Side-chain changes in a minibinder against ParE

The target is the plasmid stabilization system protein ParE from Dyadobacter.

Target sequence: MEIEIRPVVISTLAIESLENIYTYGIETFSYSSATVFIEELYVRINQLSSDYLHHPICRFIPTKTGIYRNLQHGRYLVIYRVKPERIEVLNIIHSSRSPTKIRATRKIKI

Starting minibinder: MSEFEELLRAFRKAVKSGDIREVIREFFKLLKENGIEIISREEALELFRELGEAIEKILRRRRRRRR

This is the structural model for those sequences.
Amino acid sequence: MEIEIRPVVISTLAIESLENIYTYGIETFSYSSATVFIEELYVRINQLSSDYLHHPICRFIPTKTGIYRNLQHGRYLVIYRVKPERIEVLNIIHSSRSPTKIRATRKIKI
Amino acid sequence: MSEFEELLRAFRKAVKSGDIREVIREFFKLLKENGIEIISREEALELFRELGEAIEKILRRRRRRRR
């Protein structure tokens, strides 16, 4: 069983979220803990190029084709969508965020 | 000079300035402008290690300024 490799692209909003997550981690925990967390998150996002079908369909953005999926890392959800040509990471959102805010990621352009 | 090299220089200049907010901003600007789509795992981990070390170095210098 072999999955087609697709490049991963990351929205500007998702990169801003990475920065906010790192800053929060530094302020709340430590520089070493925040760095490990963000490194692991980045690695998992990069792995989406090959494992984009291994994570659940995003229950907050149900579609007929099921192209919206989420990857959970700690308390954060990486919201991405699967396109024939690439994997598009739309945002990274704390899992306590409202469904309305999560659904709004459909509007993010890359 | 490539856009990547310009951004890397800006990041390192921010580290020398000791402005942690600027260091974080320039680092994530580097990631944004070069995309995450094809950066090797080893390259990414190296960049994040450099970020953590830079911030720790700045914080250590701040603790010594009252001497």

All structures and binding effects described here come from computation, and none has been measured.

The first mutant is I55N, made on the starting design, which serves as the template unless something outperforms it. I55, in the binder's third helix, rests against target Y22 and Y31. By the model's reckoning, the mutant is a far weaker binder than the template. No reliable bound structure emerges, but a polar amide is probably a poor substitute for a hydrocarbon beside two aromatic rings.

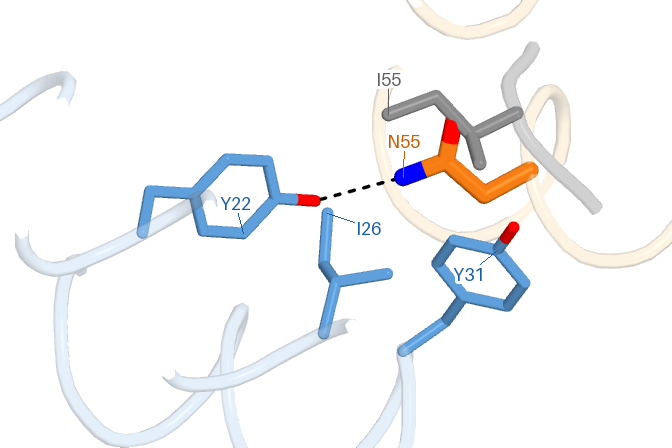
I55N, with the old side chain in gray, the new one in orange, and target Y22, I26 and Y31 in blue. Only one of the repeated predictions is pictured each time, with dashes for its possible hydrogen bonds; a bond that most other predictions lack is treated as absent in the text.

K32I/E37V changes a second-helix lysine that touches target I15 and a loop glutamate that touches target V9. With this pair, affinity will probably stay about where it is. The binder shifts: I32 meets target I10 and I15, V37 meets target I10 and N46, and hydrogen bonds form to target I10 and N20. Meanwhile, binder F28 loses target Y22 and binder L45 loses target V43. Gains and losses may cancel, and the template is kept.

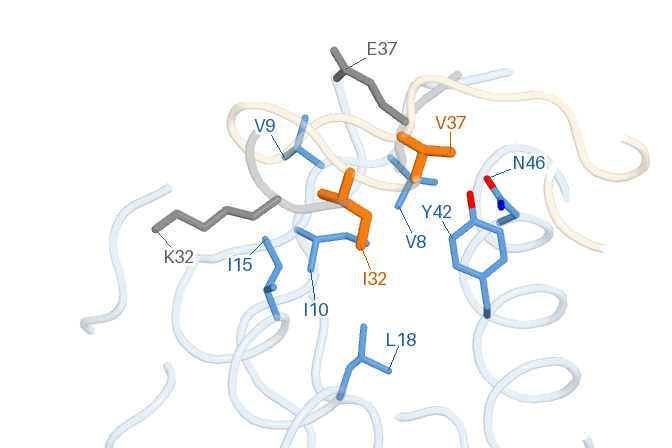
K32I/E37V with target V8, V9, I10, I15, L18, Y42 and N46.

R25Q/K32D alters two second-helix residues: R25, which grazes target E19, and K32, which lies against target I15. The binder bearing both changes is predicted to engage the target less tightly than the template does. Its placement is uncertain. Removing two positive charges and adding a negative one may be unfavorable near the acidic E19, though the two effects cannot be separated.

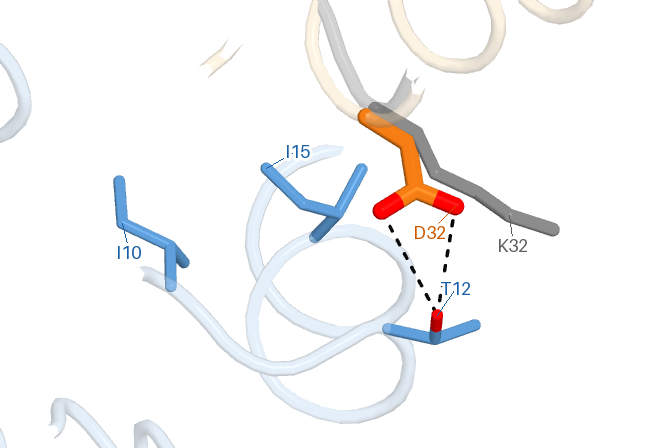
K32D with target I10, T12 and I15.

L51N replaces a third-helix leucine that leans on target Y22. The model rates this mutant a far weaker binder than the template and finds no dependable way to seat it. Asparagine is polar, so it likely gives up the greasy surface that leucine offers the tyrosine ring.

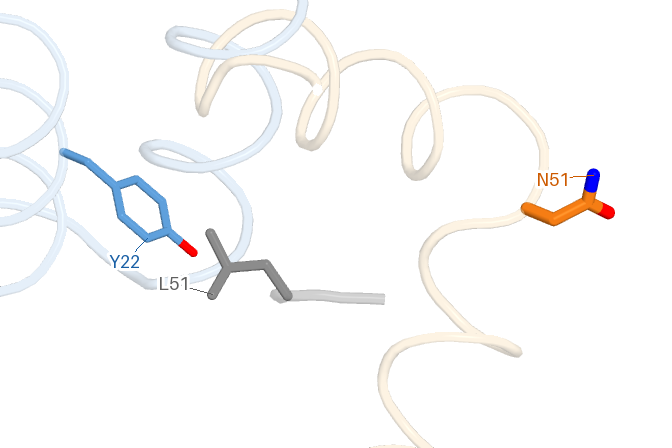
L51N laid onto the template's pose, beside target Y22.

L51Q puts a longer amide at the same contact with target Y22. Affinity will probably fall sharply. Again the bound arrangement is unresolved. Glutamine has more reach than asparagine and suits a helix better, so their shared result points to polarity as the likely problem.

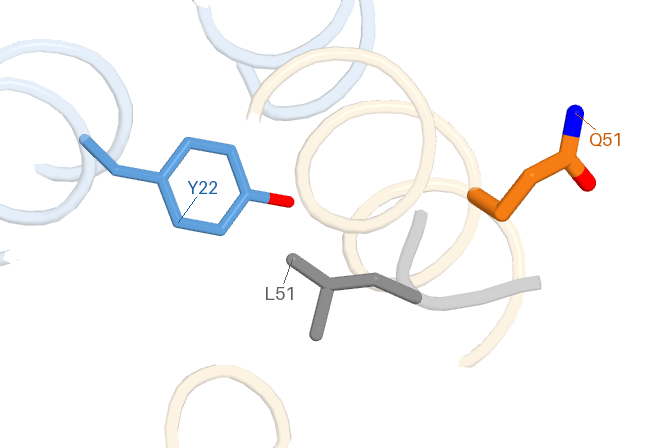
L51Q laid onto the template's pose, beside target Y22.

F48L changes a third-helix phenylalanine that spans target I38, E39 and Y42. The resulting binder is expected to hold the target far less tightly than the template does. No trustworthy complex is obtained. Leucine is still hydrophobic, which suggests that this site also needs the size or flat shape of the ring.

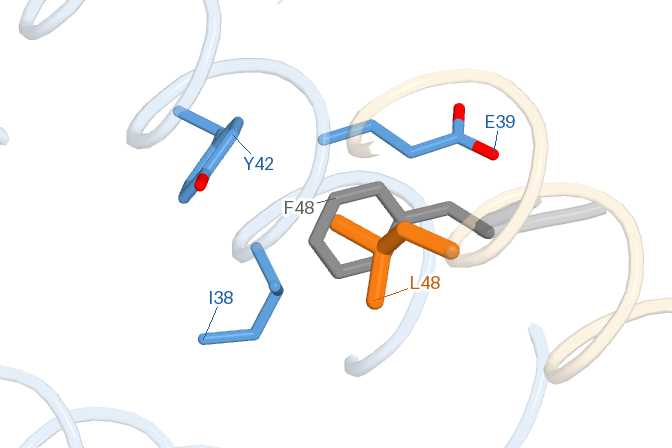
F48L with target I38, E39 and Y42.

I20F enlarges a second-helix residue that only brushes target Y31. By the model's estimate, the mutant is a much weaker binder than the template. It cannot be placed with any certainty. So light a contact hardly explains the loss, but a bulky ring might crowd either the target or the binder's own helices.

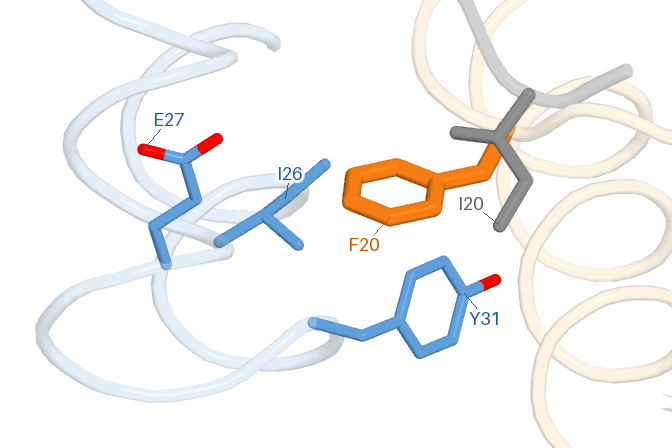
I20F with target I26, E27 and Y31.

F28R/G52S changes both the second and third helices. F28 nestles against target L18, E19 and Y22, while G52 just reaches target T35. With these changes, affinity is predicted to drop steeply, and no convincing binding mode appears. Arginine could in principle pair with target E19, but it brings a charge to a largely nonpolar patch, and serine adds bulk where there may be little room. Either could be responsible.

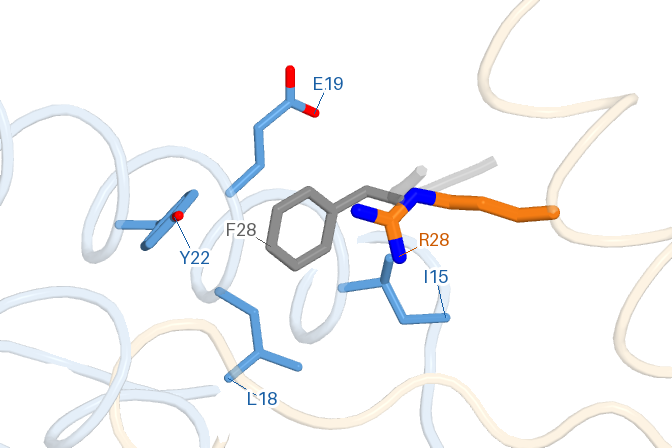
F28R laid onto the template's pose, with target I15, L18, E19 and Y22.

I55L swaps the isoleucine lying against target Y22 and Y31 for its isomer. The binder carrying it is computed to engage the target far less tightly than the template does, with no settled position. Since both asparagine and leucine fare badly here, the site seems to depend on the branching of isoleucine as well as its hydrophobicity.

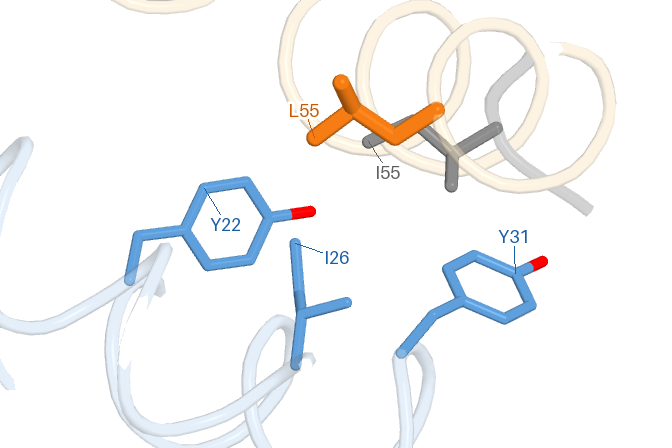
I55L with target Y22, I26 and Y31.

I36T falls at the end of the second helix, where isoleucine contacts target I10 and Y42. The model judges this mutant a stronger binder than the template. T36 makes a backbone-to-backbone hydrogen bond with target I10 and touches target I110, while binder I38 gains a contact with target V8. The smaller side chain may let this stretch settle along the target's strand. I36T is carried forward as the new template.

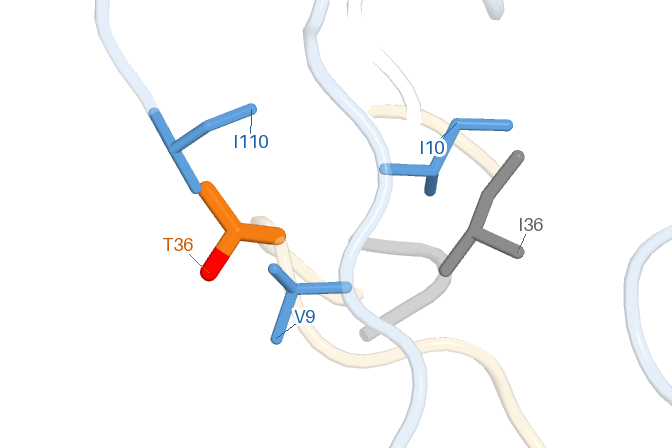
I36T, with the old binder laid onto the new pose, beside target V9, I10 and I110.

L31N changes a second-helix leucine in glancing contact with target I15 and Y42. Affinity will probably decrease greatly. The mutant has no well-defined bound structure, and the light contacts of leucine do not account for so large an effect. Leucine may support the binder's own packing, which a polar residue less suited to helices could disturb.

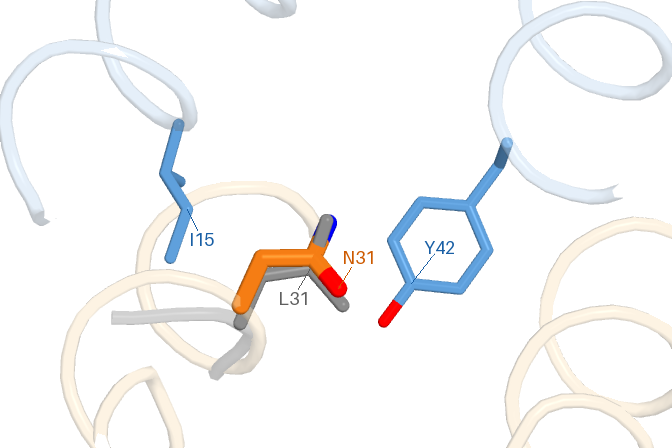
L31N laid onto the template's pose, with target I15 and Y42.

R25L replaces the second-helix arginine that skims target E19. This binder is predicted to grip the target less tightly than the template does. L25 skims E19 too, so the contacts alone give no explanation. Loss of a longer-range attraction to the glutamate is plausible, and would also fit R25Q/K32D.

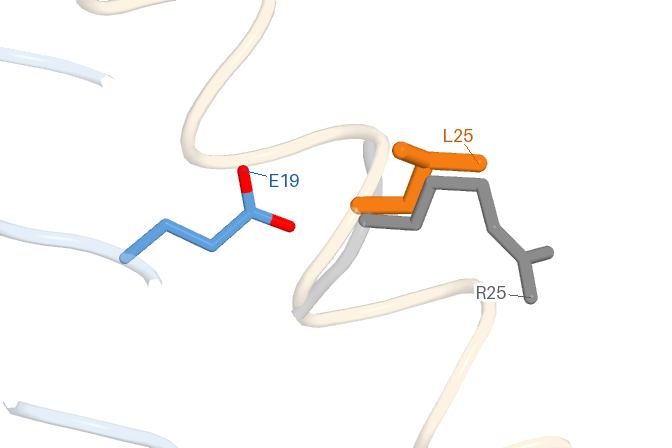
R25L with target E19.

F28M/L51R changes two residues that meet target Y22, with F28 also covering target L18 and E19. In the model, the mutant is a far weaker binder than the template, and its docking is unreliable. L51R is a reasonable suspect because both polar replacements of that leucine also fare badly, but this pair does not isolate it.

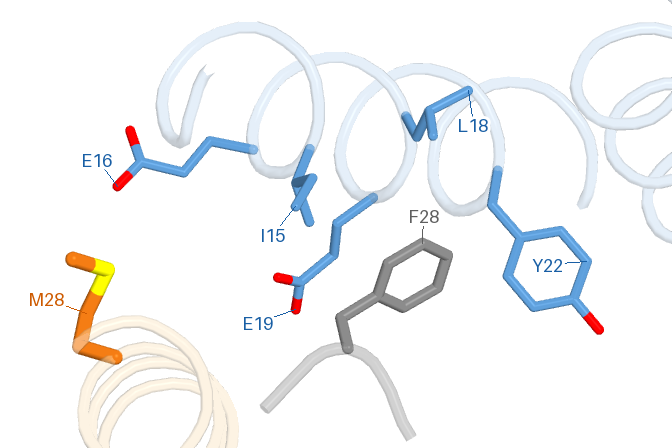
F28M laid onto the template's pose, with target I15, E16, L18, E19 and Y22.

R41I/E56A removes two charges from the third helix. R41 lightly touches target V43, N46 and Q47, and E56 has no consistent partner on the target. Affinity is expected to decrease. Yet I41 now sits against target Y42 and V43, and A56 against target Y31, so the contacts do not explain the result. The lost charges may matter for electrostatics or helix stability.

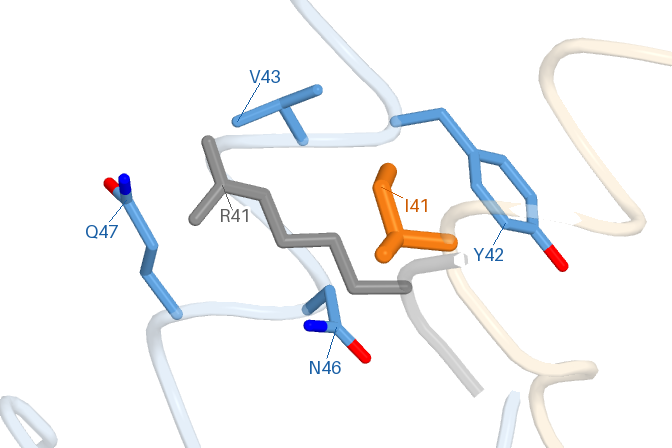
R41I with target Y42, V43, N46 and Q47.

F48Y adds a hydroxyl to the third-helix ring that lies across target I38, E39 and Y42. The binder bearing it is modelled as holding the target far less tightly than the template does. Where it sits is unclear. The hydroxyl may clash or be buried without a partner, and together with F48L this suggests a site closely fitted to phenylalanine.

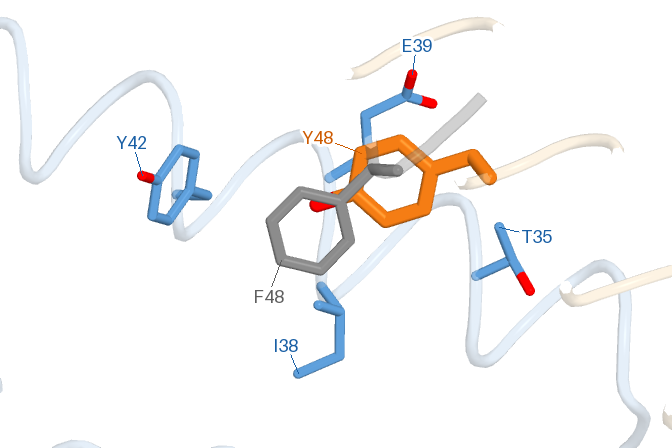
F48Y with target T35, I38, E39 and Y42.

E37N changes the loop residue after T36, which in this template only grazes target V8 and V9. By the model's reckoning, the mutant is a stronger binder than the template. N37 makes the same faint contacts, and the gains lie elsewhere. Binder F28 reaches target I38, the backbone of binder L31 hydrogen-bonds to target Y42, and binder K32 hydrogen-bonds to target T12. Asparagine readily adopts turn conformations, so it may help the loop seat the neighboring helix. The template now carries I36T/E37N.

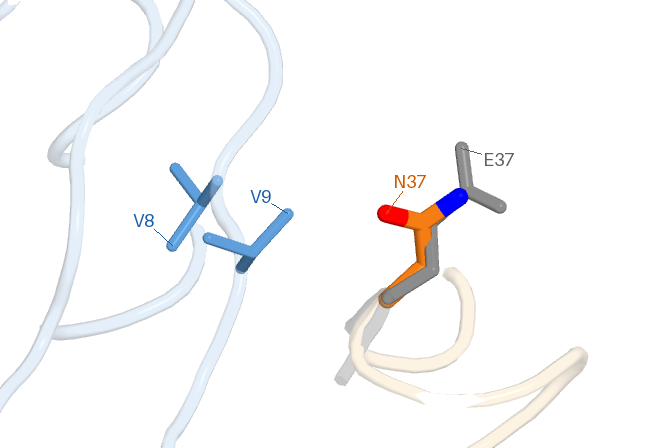
E37N with target V8 and V9.

F28M/A44I changes the second-helix phenylalanine, now touching target L18, E19, Y22 and I38, and a third-helix alanine that rests on target Y42. With this pair, affinity is predicted to increase. M28 keeps target L18, E19 and Y22 but gives up I38, and I44 stays against target Y42. New hydrogen bonds join binder N34 to target Y42 and binder E56 to target Y31, while binder K32 trades its hydrogen bond to target T12 for a packing contact. Binder I20 loses its contact with target Y31, and binder T36 its backbone bond to target I10. Isoleucine may cover Y42 more fully than alanine, and flexible methionine may let the helices adjust, but neither change can be credited alone. Both are carried forward.

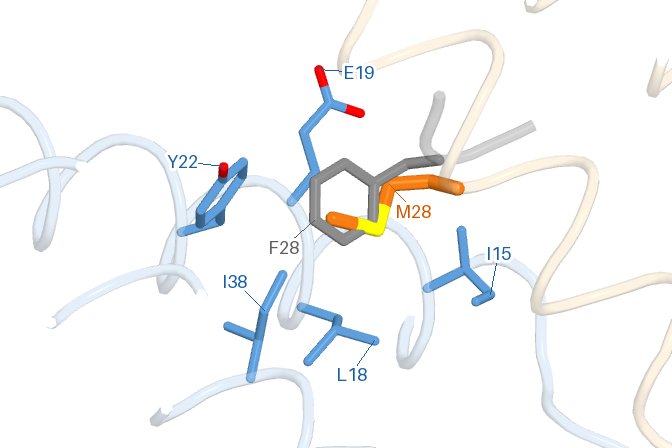
F28M with target I15, L18, E19, Y22 and I38.

The best design overall carries F28M/I36T/E37N/A44I. It is predicted to bind far more strongly than the starting design, and its interface is modelled with confidence.

Final minibinder: MSEFEELLRAFRKAVKSGDIREVIREFMKLLKENGTNIISREEILELFRELGEAIEKILRRRRRRRR

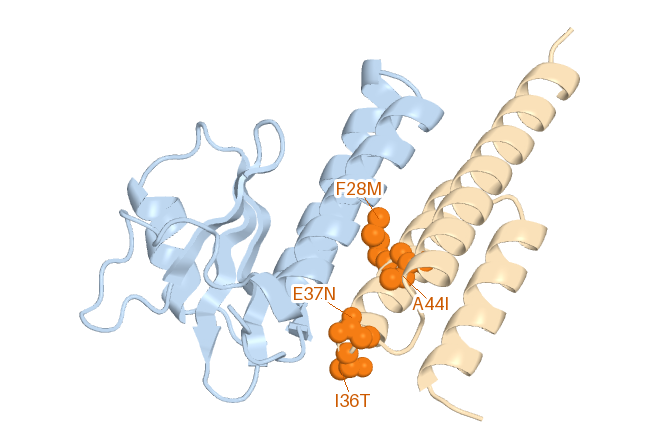
The final complex, with the target in pale blue, the binder in pale orange, and the side chains of F28M/I36T/E37N/A44I as orange spheres.

The predictions favor a binder that covers target Y22, Y31 and Y42 with closely fitted nonpolar side chains. On the binder's third helix, that means phenylalanine at 48 against target I38, E39 and Y42, leucine at 51 against target Y22, and isoleucine at 55 against target Y31, flanked by binder I44, L45 and L59. On the second helix, it means I24 and a large nonpolar residue at 28 beside target E19 and Y22, with methionine suitable there when paired with I44, and leucine at 31 beside target Y42.

Around this core, the predictions favor small polar residues where the second helix runs into the loop, namely threonine at 36 and asparagine at 37, and they favor keeping arginine at 25. Binder K32, N34 and E56 supply hydrogen bonds in the final model. The changes to avoid are polar residues at binder positions 31, 51 and 55, a bulky ring at 20, and probably a charge at 28. Even swaps as mild as F48Y, F48L and I55L are predicted to cost a great deal of affinity, so shape appears to matter here as well as hydrophobicity.